The binder, an antibody Fv, covered a face of a bacterial DUF2442 domain-containing protein formed mainly by strands and their adjoining loops. All structures and binding effects described here were predicted by computer, not measured.

Target sequence: MRIAELHPQPDWVLSIVSEDGRVGRFDVTPYLEYEAFEELRDHGEFIKVINGGYFVEWECGADLSADTIEAQWKVVGKAEQQNTV

Starting design: VH: DVQLQESGPSLVKPSQTLSLTCSVTGDSVSSNAWSWIRKFPGNRLEYMGYVDKRGTAYYNPSLKSRISITRDTSKNQYYLDLNSVTTEDTATYYCANDDLEYWGQGTLVTVSA VL: DIVLTQSPATLSVTPGNSVSLSCRASQSVGLLLHWYQQKSHESPRLLIKYAQIRESGIPSRFRGRGRGTRFRLSINSVETEDFGMYFCQQSLTLPYTFGGGTKLEIK

Predicted structure:
């Protein structure tokens, strides 16, 4: 999966749009137990996520692959792929 | 399915604290974030804030230090306290989940002397 | 705060005709724009999430379009149960904000 849009949301959720138009929500909460993700318990750090296309990463060094996200995200539907209205 | 229900007084005097309870069934309060929203006369909706699954609250800056959102996980409830109310706080108050998919039925709170 | 501007403020329609409601954002919100219906004495009902995705149980006559700053809600062949208020809401940045609403009323 290649990530087209990445939006951090309240409650450690990532709203994600894939390049094929799928829209979903990924809950980062289970990862906050791991040392690499501890700094993300501060929501101000969580919102500093960067879209790497095939991964997401945070300034603190935490990252998640798009494949990991795709395996666990909750798909809500499919949007038109770009440039409508 | 998740259900939310607001409860509390329908009439509050100016300068007092407006206190509301949201009772949640079909989900655990500790497993999600939960929001408060209000609708003024004239159909203007305002997002007030939320409490997250760790118990930390986020508030609309327009409400500043007047607002408190808390929870009691043993009762599966969360709460709104709005201090120093005026007649401009008269509104229908809603509780909702974090992505605003599930809403309570709303409770009208009138602030009047 | 992100300002959402809805137009028109009021839309009068004869049942069976189709309508289109507009929402404009003061800055791009991507797909993080949602549509609600609110009838008198009811709570808001989510119709369209992420600009274009119908919520479960919403009739196919409701269609959302748009991305970025310009969004539309279309209702094909309006039914009498569709009259009421319609609000857009953005979830890109806190605080979440709502548009001022469009009142859909019988002509």
């Amino acid at each position: 999966m290649r990530i087209a849009e990445l939006h951090p949301q309240p409650d450690w959720v990532l709203s994600i749009v894939s390049e094929d138009g799928r829209v979903g929500r990924f809950d980062v909460t289970p990862y906050l137990e791991y040392e690499a993700f501890e700094e993300l318990r501060d929501h101000g750090e969580f919102i500093k996520v960067i879209n790497g296309g095939y991964f997401v990463e945070w300034e603190c060094g935490a990252d998640l692959s798009a494949d990991t996200i795709e395996a666990q995200w909750k798909v809500v539907g499919k949007a038109e792929q770009q440039n409508t209205v | 399915d998740v259900q939310l229900q607001e409860s509390g007084p329908s009439l509050v005097k100016p300068s007092q604290t407006l206190s509301l309870t949201c009772s949640v069934t079909g989900d655990s309060v500790s497993s999600n974030a939960w929001s408060w929203i209000r609708k003024f006369p004239g159909n203007r909706l305002e997002y007030m804030g939320y409490v997250d699954k760790r118990g930390t609250a986020y508030y609309n800056p327009s409400l500043k230090s007047r607002i408190s959102i808390t929870r009691d996980t043993s009762k599966n409830q969360y709460y709104l306290d709005l201090n120093s109310v005026t007649t401009e706080d008269t509104a229908t108050y809603y509780c909702a989940n974090d992505d605003l998919e599930y809403w309570g039925q709303g409770t009208l709170v009138t602030v009047s002397a | 705060d992100i300002v959402l501007t809805q137009s028109p403020a009021t839309l009068s329609v004869t049942p069976g005709n189709s309508v289109s409601l507009s929402c404009r954002a003061s800055q791009s919100v991507g797909l993080l724009l949602h549509w609600y219906q609110q009838k008198s004495h009811e709570s808001p009902r989510l119709l369209i999430k992420y600009a274009q995705i119908r919520e479960s149980g919403i009739p196919s006559r409701f269609r959302g379009r748009g991305r970025g700053t310009r969004f539309r809600l279309s209702i094909n062949s309006v039914e009498t149960e569709d009259f009421g208020m319609y609000f857009c809401q953005q979830s890109l940045t806190l605080p979440y904000t709502f548009g001022g609403g469009t009142k859909l009323e019988i002509k």

Numbering runs sequentially along each chain, not by an antibody scheme. Initially, the heavy chain gathered around target P10, D11 and W12. The light chain spanned the strands bearing target H7, V17, V23 and V76 and reached the C-terminal tail.

The first variant combined heavy-chain N to S at position 32, heavy-chain D to G at position 52 and light-chain K to Y at position 49, which seemed to hurt predicted binding. Light-chain Y49 gained a hydrogen bond to the backbone of target V76, but its neighbour Y50 lost one to target R25. Heavy-chain S32 remained peripheral, while G52, lacking a side chain, gave up contact with target W12.

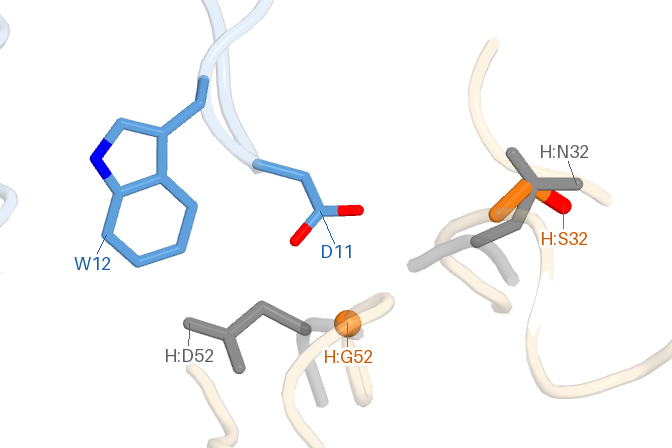
Heavy-chain D to G at position 52 and N to S at position 32 near target D11 and W12, with old side chains gray, new ones orange and target residues blue. In every panel, a dashed line is a polar contact in that particular model; only those that persist from model to model count as bonds in the text.

Following heavy-chain K to R at position 53 and light-chain I to E at position 53, the Fv was predicted to bind far less tightly. No reliable binding arrangement emerged. The lysine had formed salt bridges with target D11 and D27, and the isoleucine had rested on target V23 and V76. Arginine retains the charge, so placing glutamate against valines was the likelier problem.

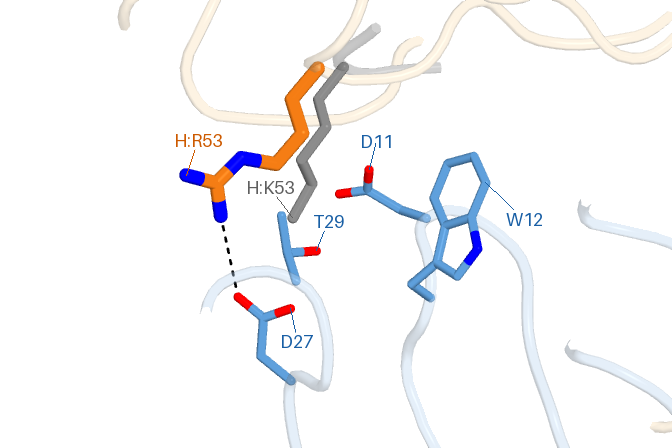
Heavy-chain K to R at position 53, with target D11, W12, D27 and T29.

Next came heavy-chain Y to F at position 50, with light-chain L to V at position 31 and L to P at position 32. These swaps greatly weakened predicted binding. The phenylalanine contacted target D11 instead of P10. Proline still met target H7, but the shorter valine no longer reached target A79, and hydrogen bonds to the backbone of target E80 disappeared.

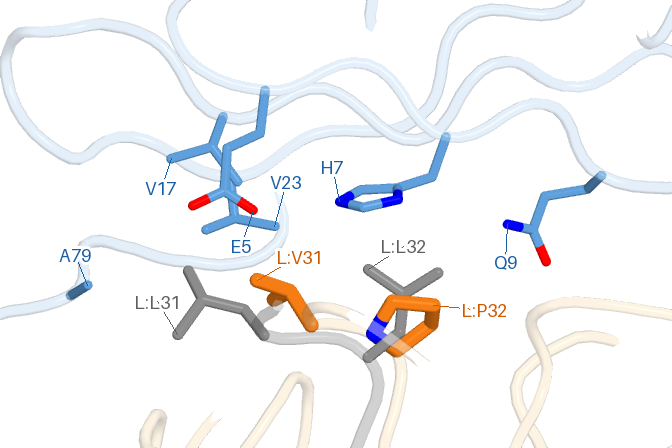
Light-chain L to V at position 31 and L to P at position 32, with target H7, V17 and A79.

Heavy-chain D to E at position 52 and light-chain L to V at position 31 were assessed; the variant was predicted to underperform the best design so far. Glutamate did not maintain contact with target W12, and valine only grazed target V17. The bonds to the target E80 backbone were again lost, suggesting that leucine's length helped support this edge.

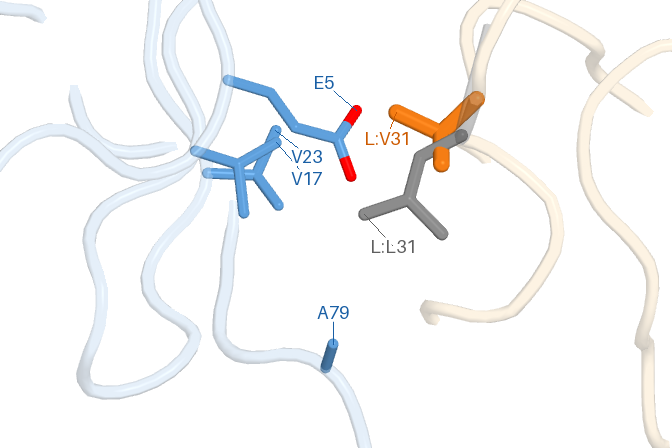
Light-chain L to V at position 31, with target E5, V17, V23 and A79.

Light-chain Y to L at position 50 and L to M at position 94 appeared very damaging to predicted binding. The complex could not be modelled confidently. Methionine replaced a leucine contacting target P10. The tyrosine had covered target V23 and V76 while hydrogen-bonding to target R25, a dual role that leucine cannot fill.

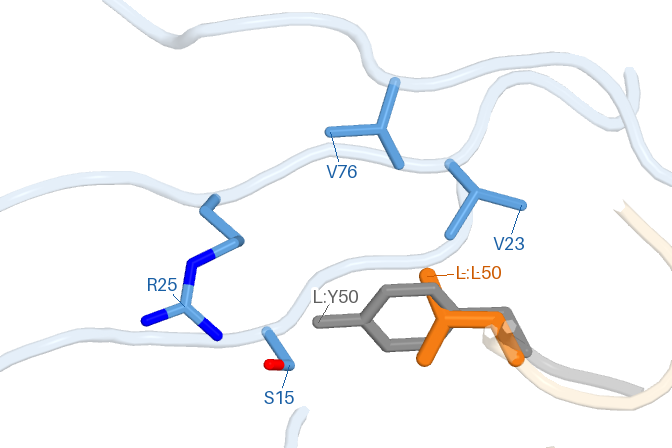
Light-chain Y to L at position 50, with target S15, V23, R25 and V76.

After light-chain L to Q at position 32, Y to F at position 50 and L to W at position 94, binding was expected to be much weaker. Phenylalanine stayed on target V23 and V76 but lacked the hydroxyl for target R25. Glutamine traded contact with target H7 for a hydrogen bond to S15. Tryptophan still met target P10, though nearby heavy-chain contacts with target D11 and W12 were lost.

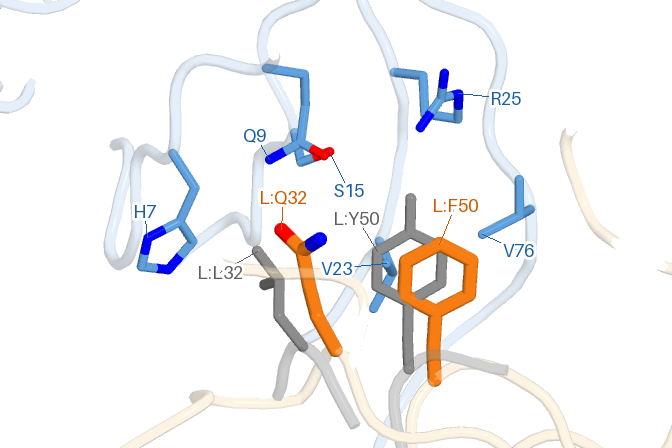
Light-chain Y to F at position 50 and L to Q at position 32, with target H7, S15, V23 and R25.

Another variant carried heavy-chain Y to E at position 50, with light-chain G to R at position 30 and I to T at position 53. It sharply reduced predicted binding, leaving no trustworthy placement. The glycine had only brushed target E5. The other swaps put polar groups where hydrophobic side chains had met target P10, V23 and V76, plausibly a poor match.

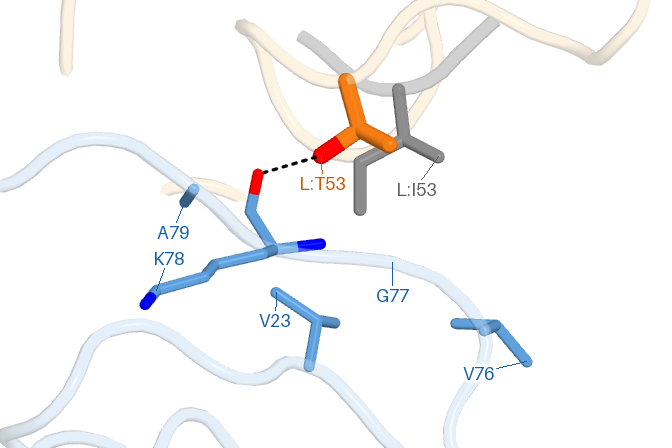
Light-chain I to T at position 53, with target V23, V76 and G77.

Heavy-chain Y to S at position 50 was evaluated with light-chain L to P at position 32 and Y to I at position 96; predicted binding fell far below the best design so far. Proline and isoleucine kept contact with target H7 and P10, respectively, but serine made no lasting contact. Removing both rings beside target P10 may have loosened the loop's seating, since heavy-chain backbone bonds to target D11 also disappeared.

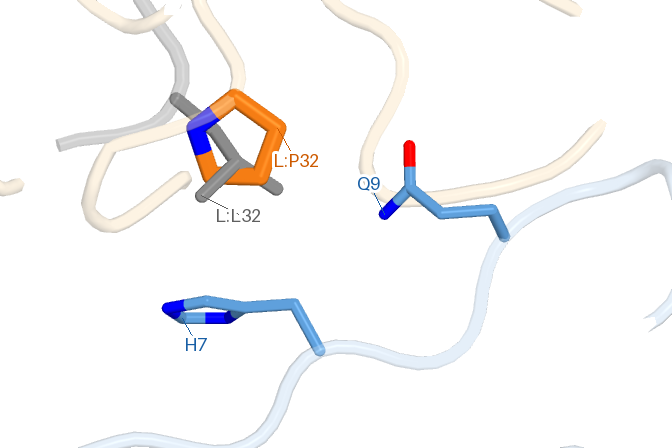
Light-chain L to P at position 32, with target H7 and Q9.

Heavy-chain D to H at position 98 and light-chain Y to R at position 50 looked strongly unfavorable for predicted binding. No dependable complex was obtained. The swaps removed an aspartate paired with target R25 and introduced a positive charge beside that arginine, which probably caused repulsion.

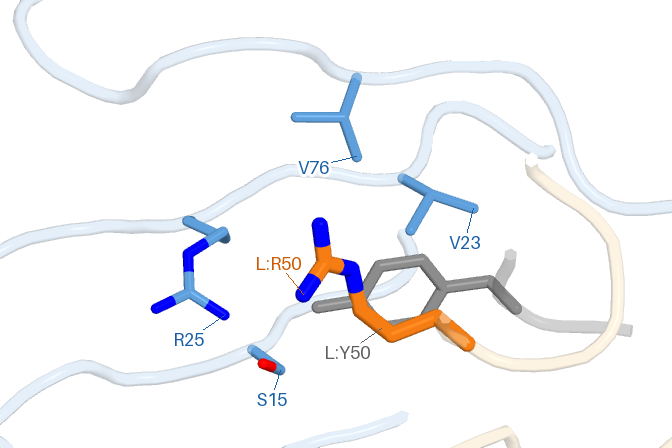
Light-chain Y to R at position 50, with target S15, V23, R25 and V76.

With light-chain G to P at position 30, L to F at position 31 and Y to N at position 96, the Fv was predicted to bind much less tightly. Proline reached target H7, and phenylalanine spread across the strands from target E5 to V23. However, asparagine left target P10, and heavy-chain contacts with target D11 and W12 were lost. Broader strand coverage apparently could not compensate.

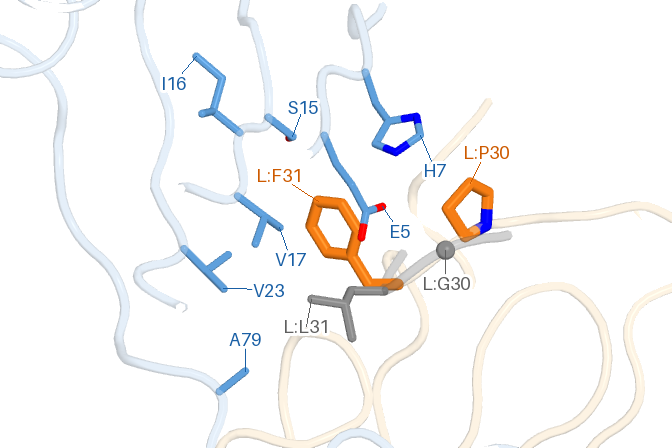
Light-chain L to F at position 31 and G to P at position 30, with target E5, H7, V17 and V23.

The next pair was heavy-chain K to Y at position 53 and light-chain L to F at position 32. It greatly impaired predicted binding. Phenylalanine added contacts with target S15 and V17, but tyrosine held none of lysine's bonds to target D11, D27 and T29. This acidic patch appeared to need a positive partner.

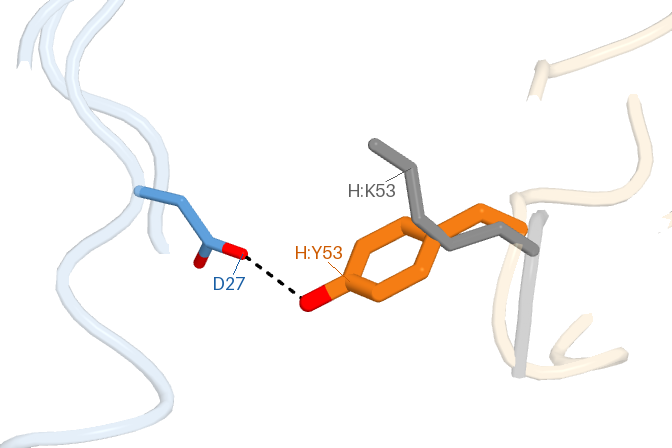
Heavy-chain K to Y at position 53 near target D27, with the earlier binder superimposed on the variant's pose.

Light-chain L to Q at position 32, Q to R at position 52 and I to W at position 53 were tested; the variant was predicted to underperform the best design so far by a wide margin. Its placement was unresolved, so contacts offered no explanation. The original residues had engaged target H7, A79 and E80, and V23 and V76, respectively.

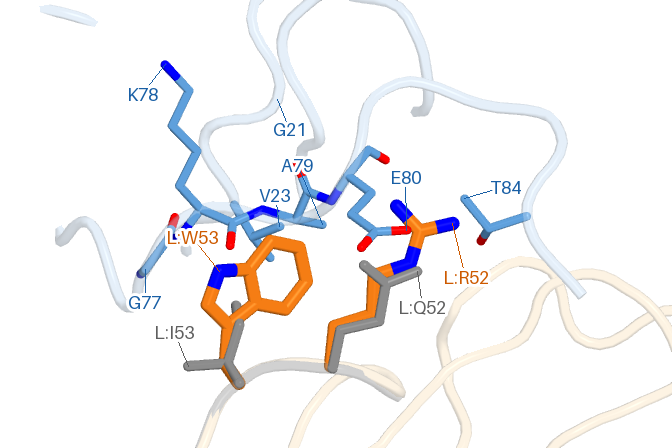
Light-chain I to W at position 53 and Q to R at position 52, overlaid on the earlier design's pose near target V23, A79 and E80.

Heavy-chain R to L at position 54, with light-chain I to F at position 53 and Y to W at position 96, seemed to help predicted binding. Leucine kept contact with target W12 and R41 without setting a positive charge beside the latter. Phenylalanine retained target V23, V76 and G77 and extended to K78 and A79, while tryptophan stayed on target P10. Charge relief and wider packing may both have contributed, although heavy-chain D98 lost its salt bridge to target R25. All three swaps were carried forward.

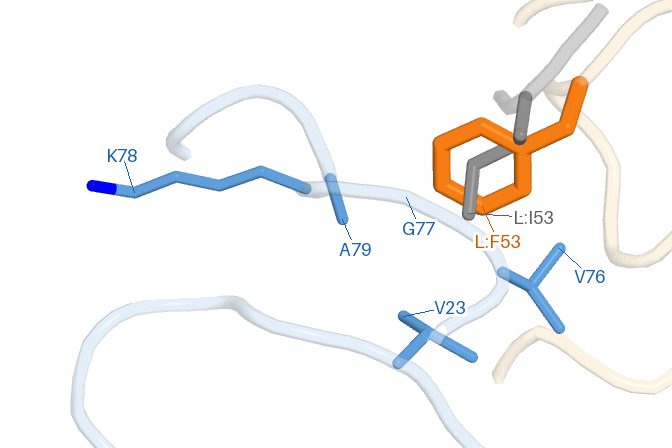
Light-chain I to F at position 53, with target V23, V76, G77, K78 and A79.

Following heavy-chain Y to E at position 50, with light-chain Y to R at position 50 and F to R at position 53, predicted binding was far weaker than in the best design so far. No convincing complex formed in the model. Charged groups had replaced rings covering target P10, V23 and V76, and the arginines probably also faced repulsion from target R25 and K78.

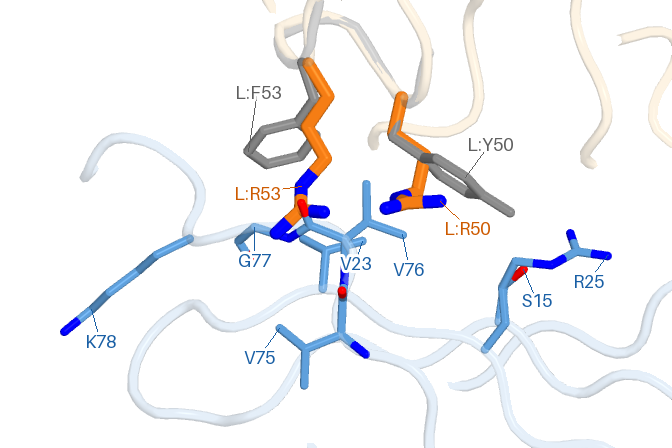
Light-chain Y to R at position 50 and F to R at position 53, overlaid on the earlier design's pose near target R25, V76 and K78.

A further variant introduced light-chain G to S at position 30 and L to I at position 92. It improved predicted binding. Serine hydrogen-bonded to target E5, which glycine had scarcely touched, and isoleucine preserved contact with target H7. The backbone of light-chain G66 also bonded to target N83. The added polar contacts offered a plausible explanation, and both swaps were retained.

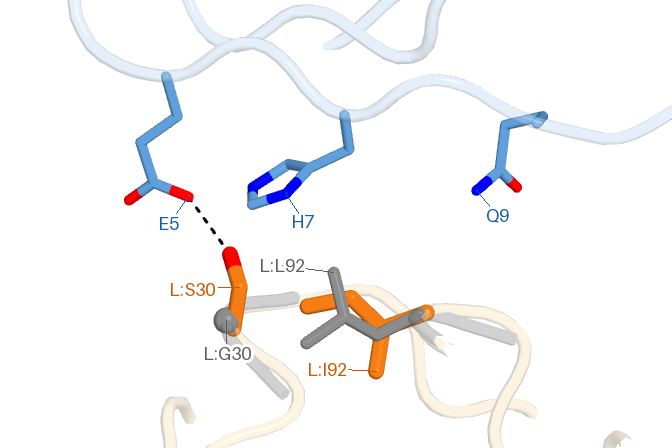
Light-chain L to I at position 92 and G to S at position 30, with target E5, H7 and Q9.

Heavy-chain Y to H at position 50 was assessed with light-chain L to M at position 31 and L to Y at position 32; the variant was predicted to fall well short of the best design so far. Histidine still met target P10, methionine contacted target V23 and A79, and tyrosine reached target S15. Light-chain Y50 lost its hydrogen bond to that serine, possibly through crowding, but the contacts did not explain so large a decline.

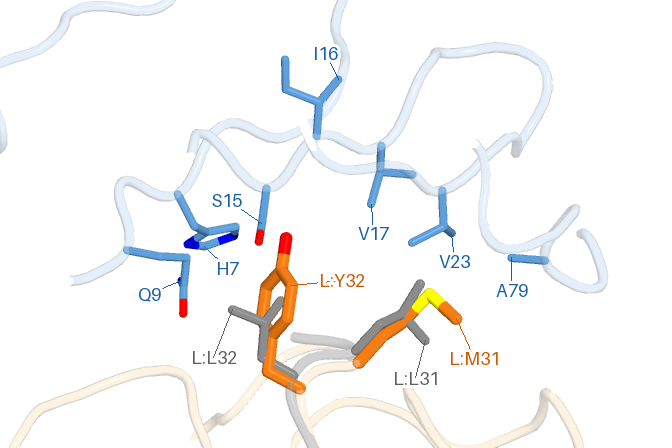
Light-chain L to Y at position 32 and L to M at position 31, with target H7, S15, V23 and A79.

Light-chain Y to D at position 50 and F to G at position 53 appeared to hurt predicted binding severely. Aspartate formed a salt bridge with target R25 but lost tyrosine's contact with target S15. Glycine left almost nothing against target V76 through A79. The charge pair evidently did not replace the packing of two rings.

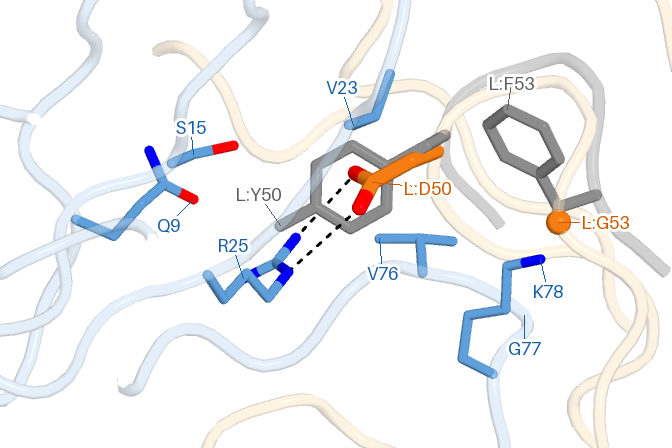
Light-chain Y to D at position 50 and F to G at position 53, with target S15, V23, R25 and V76.

The best design overall carried heavy-chain L54 and light-chain S30, F53, I92 and W96. It was predicted to bind far better than the starting design, with a confidently modelled interface.

Final design: VH: DVQLQESGPSLVKPSQTLSLTCSVTGDSVSSNAWSWIRKFPGNRLEYMGYVDKLGTAYYNPSLKSRISITRDTSKNQYYLDLNSVTTEDTATYYCANDDLEYWGQGTLVTVSA VL: DIVLTQSPATLSVTPGNSVSLSCRASQSVSLLLHWYQQKSHESPRLLIKYAQFRESGIPSRFRGRGRGTRFRLSINSVETEDFGMYFCQQSITLPWTFGGGTKLEIK

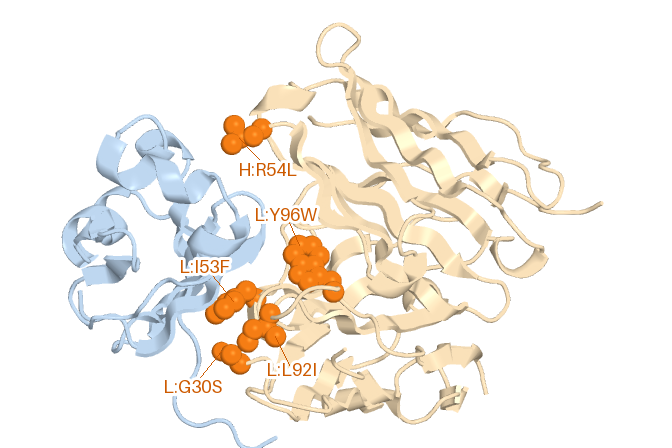
The final complex, with the target pale blue, the binder pale orange and side chains differing from the start shown as orange spheres.

Because no swap was tested alone, the preferences for individual positions remained inferences. On the target's loop, the predictions favored aromatic rings around P10, supplied by heavy-chain Y50 and light-chain W96. They also favored heavy-chain K53 against target D11 and D27, and uncharged heavy-chain L54 beside target W12 and R41.

On the strands, they favored light-chain Y50, whose ring and hydroxyl suited target V23, V76, S15 and R25, and light-chain F53 across target V76 through A79. Aliphatic light-chain L32 and I92 suited target H7, and the small hydrogen-bond donor at light-chain S30 suited target E5. The predictions argued against charged or very small replacements for the interface rings, positive charge near target R25 or R41, and added bulk at light-chain positions 31 and 32 that gained local contacts while others were lost.